Interviewer: A tyrosine lies between a pair of glutamates and a hydrophobic stretch on our target, a bacterial OmpH family outer membrane protein. We begin with a 64-residue minibinder.

Target: MLNRKMLYLALLTFFTLAGVASAWAEDSKPLGVLDSRRIMEEYEAAKDALTQYQKFIRELELEVRGKEEELSSLMEEYESQKLLLGGEALKAKGQALEQKKAEYLQFQETLEQRAEAEYRTRITPITDQVQTIVERLGKEKGFGLIIDIGTLNVLYLDPGQDITNDVLSALARGDD

Starting binder: MSLIEKIMLRRLRRKVKKTPKGKNPDKEALRERALSMLDEMEKRGDFSLEELFALFQMLDVIER

Co-folded model of the target and the binder:
Amino acid sequence: MLNRKMLYLALLTFFTLAGVASAWAEDSKPLGVLDSRRIMEEYEAAKDALTQYQKFIRELELEVRGKEEELSSLMEEYESQKLLLGGEALKAKGQALEQKKAEYLQFQETLEQRAEAEYRTRITPITDQVQTIVERLGKEKGFGLIIDIGTLNVLYLDPGQDITNDVLSALARGDD
Amino acid sequence: MSLIEKIMLRRLRRKVKKTPKGKNPDKEALRERALSMLDEMEKRGDFSLEELFALFQMLDVIER
């Protein structure tokens, strides 16, 4: 099951890219590659952006854990008192607990908004910059297609098809 | 997988799904690839920084 799904994903991606390349490769346009892992590791602004994003996420995780511990303590208190209380007293405790759960859910929604804002502030400028350079180099070098190999096990790569160093050089120059 | 990581993947999935279907077949293939990566991350319960950055780059292409 899982192996078949991964095979389909690899074949689908390969067939899609091969199909597009075949349509344009009638004119002998070559395939280019980019190693996004090297961009992440060697472009200082990308490394800094990802580090700050991870730090922000870790800080949010600590805030969430504090809220969860607070809610868990209230739930344990409710369960322990449930055996002693009845009637309206138990109902009132249950309503207070449900209020706290609702507050927690609303807090979770603020986390989504805060994480989106941080992504747009930290990550989007980097990916926009890289993509703009990749598109320019693809046109300048006559590539029909450029694929990202950063998450692939590449067994052989002709250095003439790898634009990673050219992208890193453009980034270092502050290419607009 | 932590709560923040789950929220992050859910938001990324939502962003991938917002892309209009059928306007650009090349982006459609990337959209399907991105969704498959998200599925695998959720099944494993973890992901690497390399996978995350690659997904960010795919989203940039999809949203352009």

How do they meet?

Designer: That tyrosine is the target's Tyr119, touched by binder helix 3, which also covers Met40 and Ile126. Binder helix 1 runs from the target's Val64 to Glu112 and Glu116. All structures and binding outcomes here are computed, and none is measured.

Interviewer: The first step mutates the binder with L49M and E50L. What happens?

Designer: The predicted effect is positive, and this becomes the working design. In helix 3, Met49 keeps target Gln54 and trades Met40 for target Leu50. Binder Leu50 keeps Arg37 and Met40, adds Gly150 and Thr151, and removes a negative charge near target Glu41. Less repulsion may help, but neither mutation is isolated.

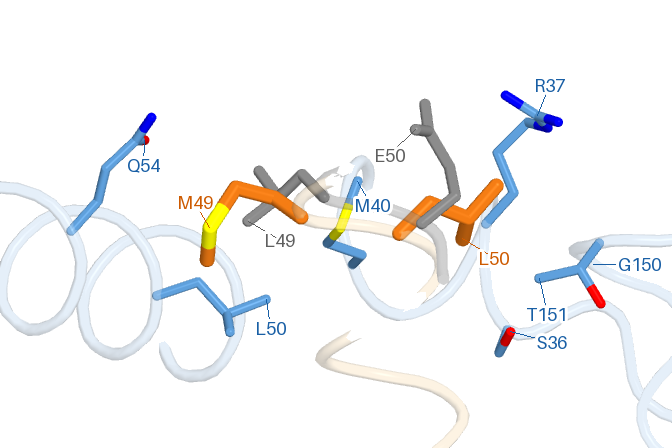
L49M and E50L near target Arg37, Met40, Leu50 and Gln54, with old side chains gray, new ones orange and target residues blue. Each close-up shows one of several predicted models, with close polar atoms joined by dashes; the text follows the consensus of the predictions, so the two can differ.

Interviewer: And R10M, in helix 1?

Designer: It is far less likely to bind, by the model, and is dropped. Arg10 forms a salt bridge with target Glu112, which neutral methionine cannot do, and no reliable placement emerges.

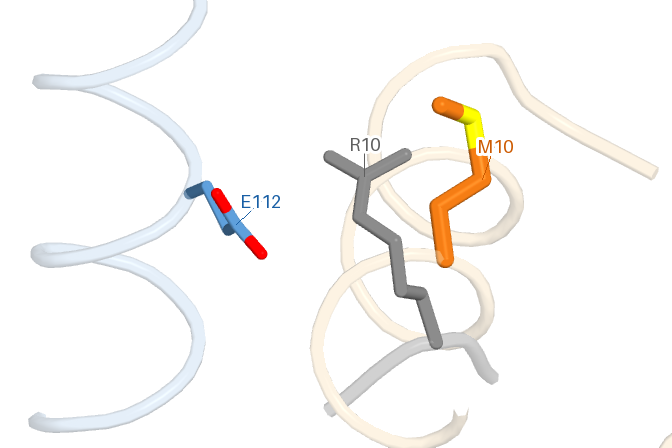
R10M beside target Glu112.

Interviewer: What about I7H?

Designer: The predicted effect is negative, so Ile7 stays. It touches target Leu111 and Glu112, while histidine keeps only Glu112 and the binder sits differently. A polar ring probably suits that leucine less well.

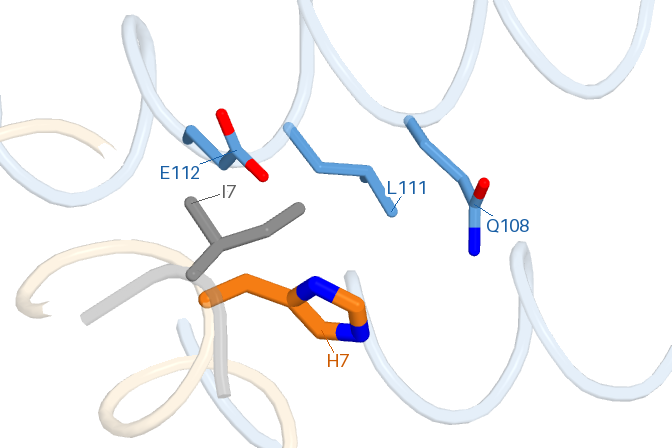
I7H with target Gln108, Leu111 and Glu112.

Interviewer: How does R64G fare, at the binder's tail?

Designer: Its predicted effect is strongly negative, and it is discarded. Arg64 hydrogen-bonds to target Thr132 and the Asp128 backbone, rests against Gln131 and pairs with Glu135. Glycine has no side chain to offer, and the model cannot place the binder confidently.

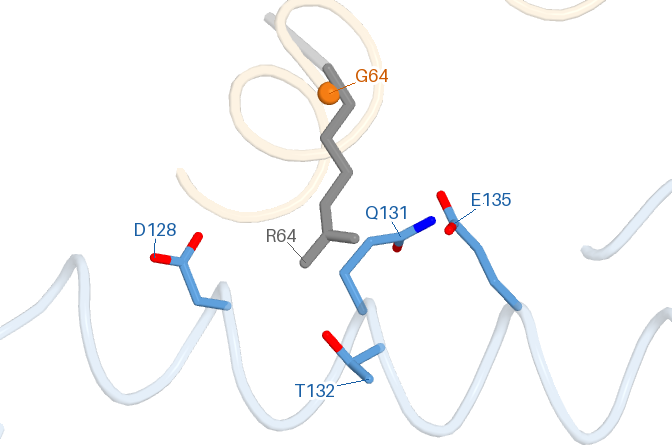
R64G laid onto the earlier pose, near target Asp128, Gln131, Thr132 and Glu135.

Interviewer: And R64Q?

Designer: This too is far less likely to bind, by the model, with no dependable pose. Glutamine can hydrogen-bond but is shorter and uncharged, so this design seems to rely on arginine's reach or charge. Arg64 stays.

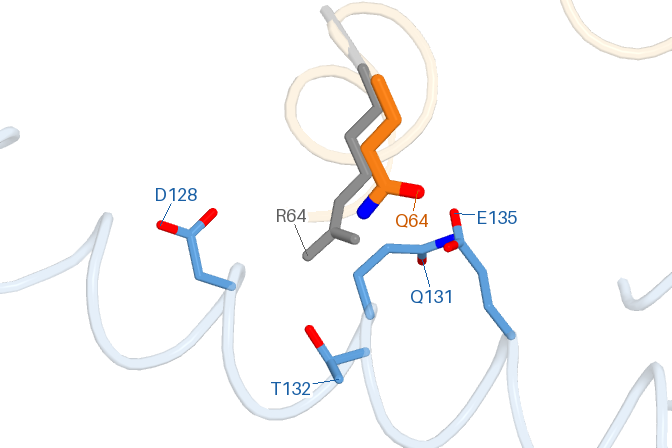
R64Q laid onto the earlier pose, near target Asp128, Thr132 and Glu135.

Interviewer: What does F56I do in helix 3?

Designer: The predicted effect is sharply negative, so it is set aside. Phe56 nestles among target Tyr53, Tyr119 and Ile123. Isoleucine is smaller and branches near the backbone, which may fit poorly here, though its pose is too uncertain to tell.

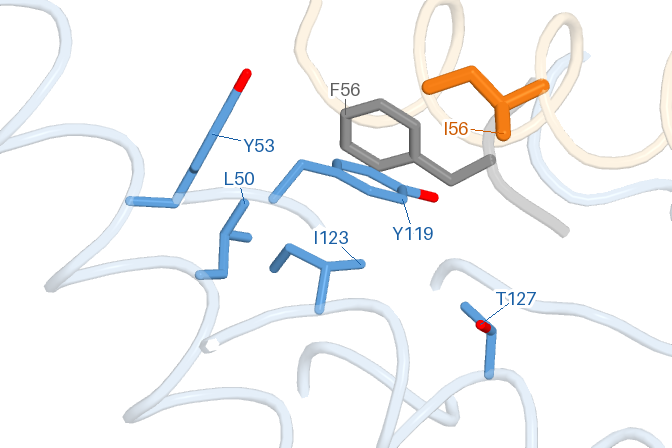
F56I among target Tyr53, Tyr119 and Ile123.

Interviewer: Back in helix 1, R11S?

Designer: The model rates it more likely to bind, and it joins the working design. Arg11 touches target Glu112 and Glu116, with a salt bridge to the latter; serine hydrogen-bonds to Glu112. Binder Lys15 now leans on Glu116, and binder Glu63 pairs with target Arg120. Perhaps the smaller residue lets its neighbours settle.

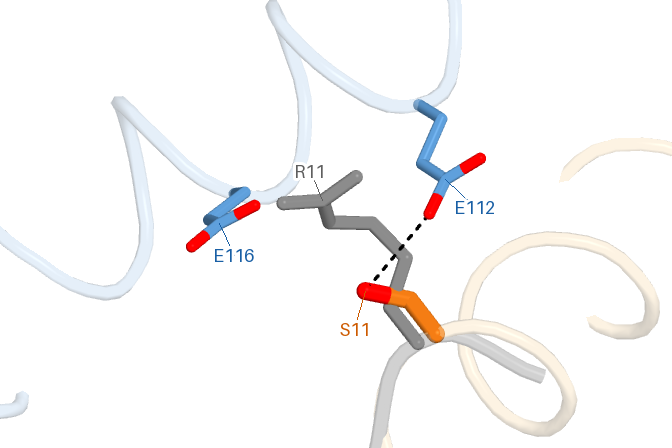
R11S beside target Glu112 and Glu116.

Interviewer: What follows from L50P?

Designer: A positive predicted effect, so proline is carried forward. It keeps target Arg37 and Met40 but loses Gly150 and Thr151, while binder Phe53 regains target Ile39. Proline is often comfortable near the start of a helix, but the contacts alone don't explain the gain.

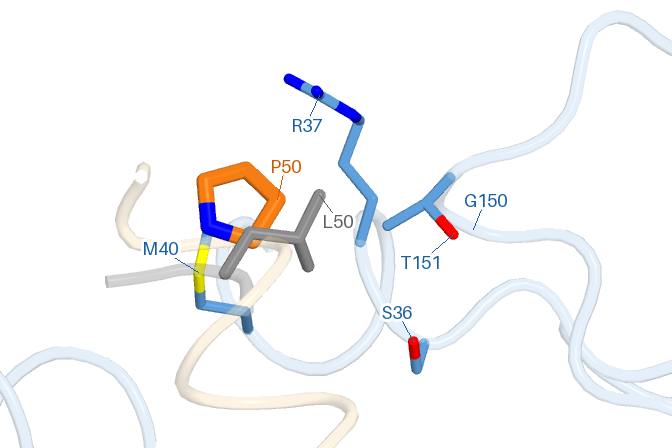
L50P with target Arg37, Met40, Gly150 and Thr151.

Interviewer: And L3M?

Designer: The predicted effect is neutral, and Leu3 remains. Leucine only grazes target Val64, Gln108 and Leu111, while methionine rests against Val64. This edge of the interface apparently accepts either.

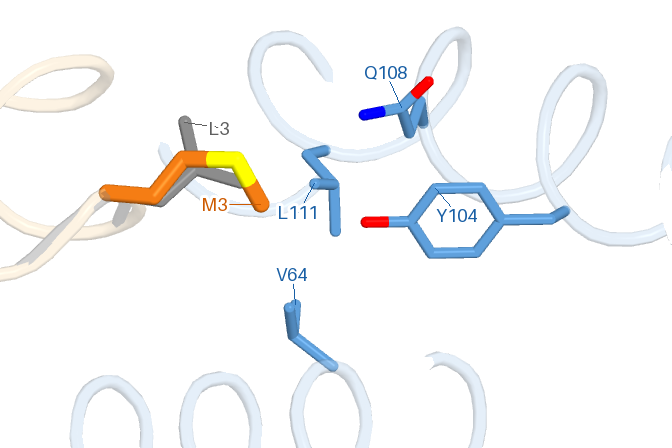
L3M near target Val64, Gln108 and Leu111.

Interviewer: How about F53V, in helix 3?

Designer: It is about as likely to bind, by the model, and isn't adopted. Phe53 touches target Ser36, Ile39, Met40, Leu50 and Ile126; valine keeps only Met40. The binder shifts, bringing its Met8 to target Ala115 and its Met49 to target Tyr53, which may compensate.

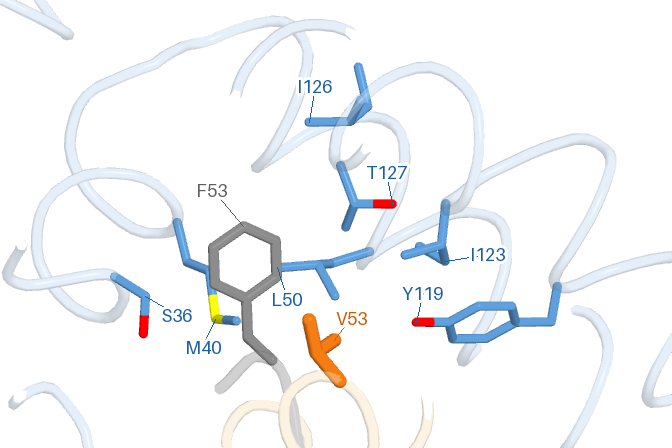
F53V with target Ser36, Met40, Leu50 and Ile126.

Interviewer: What if S2R, K15M, F53V and V61S come together?

Designer: The predicted effect is strongly negative, and none is kept. The binder takes a different pose. Position 2 leaves target Glu61 for Glu112 and Glu116, and position 15 leaves Glu116 and Tyr119 for Glu68, Leu71 and Tyr104. Val53 merely brushes target Leu105, and position 61 loses Gln131. No single mutation can be blamed.

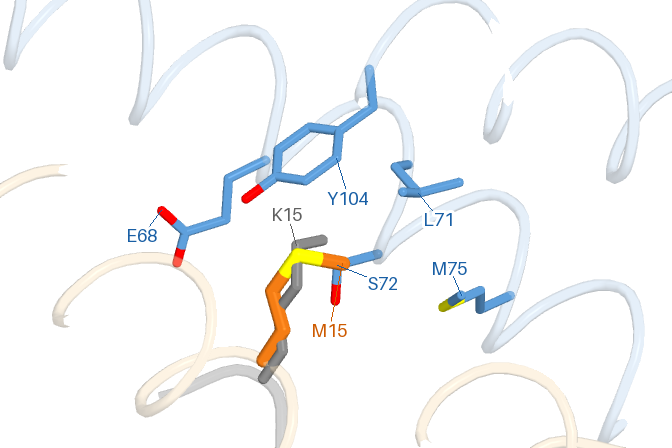
K15M near target Glu68, Leu71 and Tyr104, with the old binder laid onto the new pose.

Interviewer: And F53L alone?

Designer: By the model it is far less likely to bind, so Phe53 stays. No trustworthy pose replaces the ring's contacts around target Met40. Size alone can't be the reason, since the smaller valine is tolerated, and the contacts leave the difference unexplained.

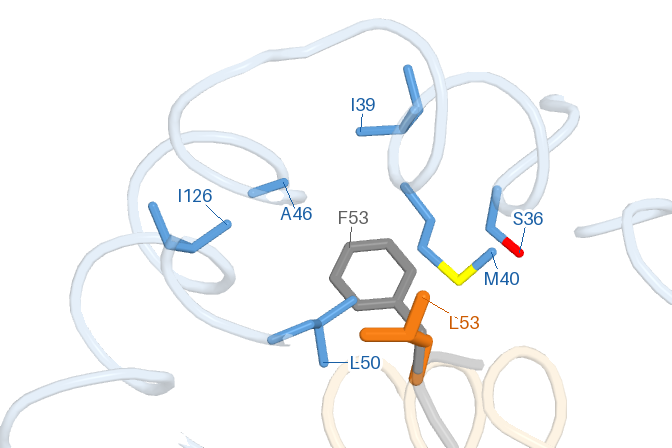
F53L laid onto the earlier pose, among target Ile39, Met40, Leu50 and Ile126.

Interviewer: What about S2T, I4V, D46E and P50A?

Designer: Their predicted effect is neutral, leaving the working design unchanged. Thr2 preserves the hydrogen bond to target Glu61. Val4 keeps target Ile57, Leu60 and Glu61 but loses Val64 and Leu111. Loop position 46 has no lasting contact either way, and Ala50 touches the same residues as proline.

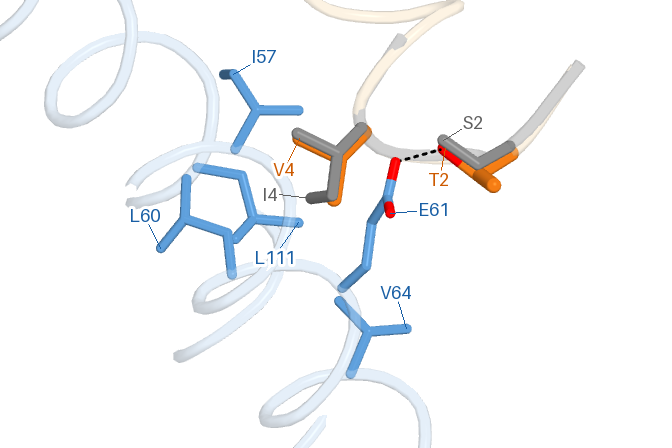
I4V and S2T with target Ile57, Leu60, Glu61, Val64 and Leu111.

Interviewer: And M8I, F56L, Q57W and R64Y?

Designer: This variant is more likely to bind, by the model, and all four are carried forward. Ile8 adds target Ile57 and Ala115 to Tyr53. Leu56 keeps Tyr119 and Ile123 but loses target Leu50 and Tyr53. Gln57 contacts Thr127 and Val130; tryptophan also reaches Leu34, Ser36, Ile39 and Val134, and hydrogen-bonds to Gln131. Tyr64 gives up arginine's whole network. Burying the large ring may offset that loss, but the gain belongs to the group.

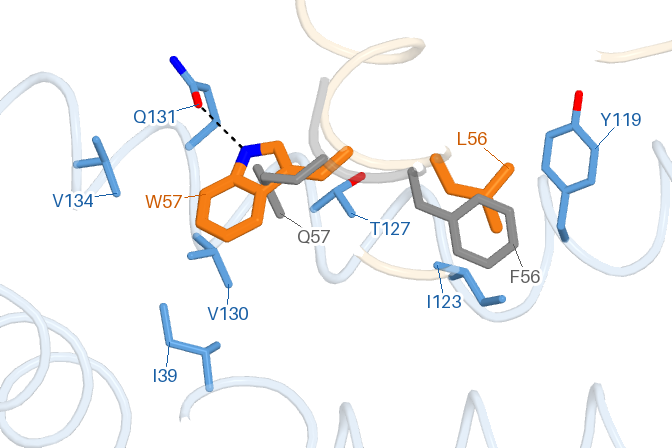
Q57W and F56L among target Ile39, Tyr119, Ile123, Val130, Gln131 and Val134.

Interviewer: What does D60K bring?

Designer: A neutral predicted effect, so Asp60 remains. Aspartate hydrogen-bonds to target Thr127 and the Asp128 backbone despite the like charge. Lysine exchanges those bonds for a salt bridge with Asp128, while binder Phe53 and Trp57 lose target Ile39. The changes may cancel.

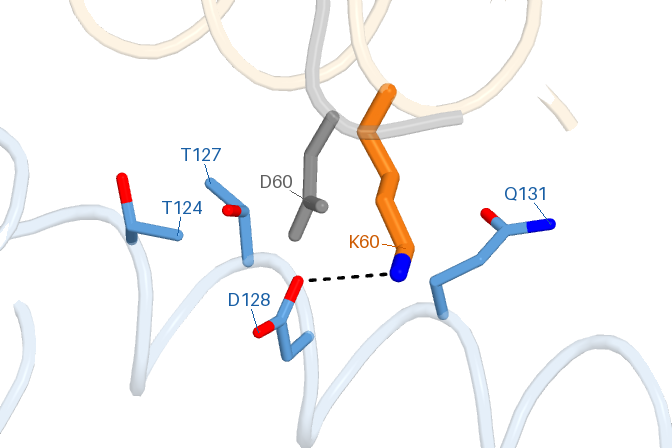
D60K with target Thr127, Asp128 and Gln131.

Interviewer: And E5D, S11N, L12W and F53M?

Designer: They leave the binder far less likely to bind, by the model, and are dropped. Asp5 still faces the like charge of target Glu61, Asn11 switches from Glu112 to Glu116, and Trp12 touches Tyr119 as leucine does. Met53 retains only Met40. The pose shifts, and binder Ile8 loses target Tyr53, Ile57 and Ala115. Weaker hydrophobic contact is a plausible cause, though no mutation is isolated.

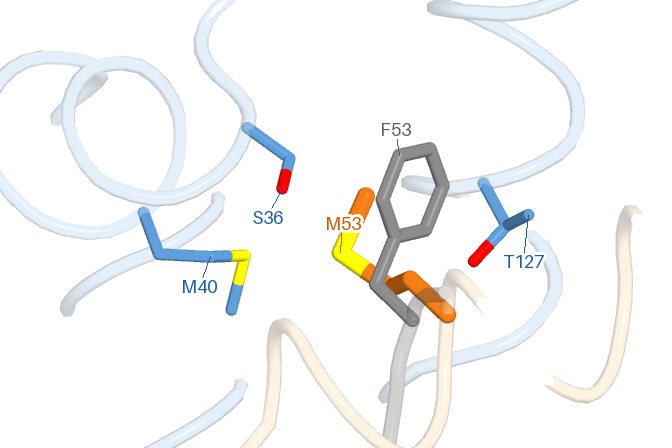
F53M near target Ser36, Met40 and Thr127, with the old binder laid onto the new pose.

Interviewer: Which design is best overall?

Designer: The one carrying M8I, R11S, L49M, E50P, F56L, Q57W and R64Y relative to the start. It is far more likely to bind than the starting design, by the model, and its predicted interface is confident.

Final binder: MSLIEKIILRSLRRKVKKTPKGKNPDKEALRERALSMLDEMEKRGDFSMPELFALLWMLDVIEY

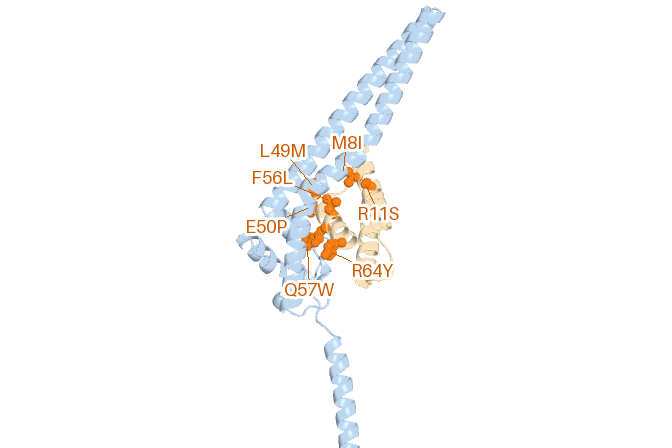
The whole final complex, with the target pale blue, the binder pale orange and side chains that differ from the start as orange spheres.

Interviewer: So what does this target want?

Designer: The predictions favor two helices with hydrophobic contact faces. In helix 1, that means aliphatic residues at 4, 7 and 8 against target Ile57, Leu111 and Ala115. Target Glu112 and Glu116 suit a small polar residue at binder position 11, with positive charges nearby at 10, 14 and 15.

In helix 3, they favor uncharged residues at 49 and 50, and phenylalanine at 53 over target Met40 and Ile126, although valine is tolerated. Position 56 suits phenylalanine or, in the final combination, leucine against target Tyr119 and Ile123. That combination also places Trp57 between target Ile39 and Val134.

They disfavor methionine at 10, histidine at 7, leucine at 53 and isoleucine at 56. They also warn against removing Arg64 alone: its loss is tolerated only alongside mutations that add hydrophobic contact elsewhere.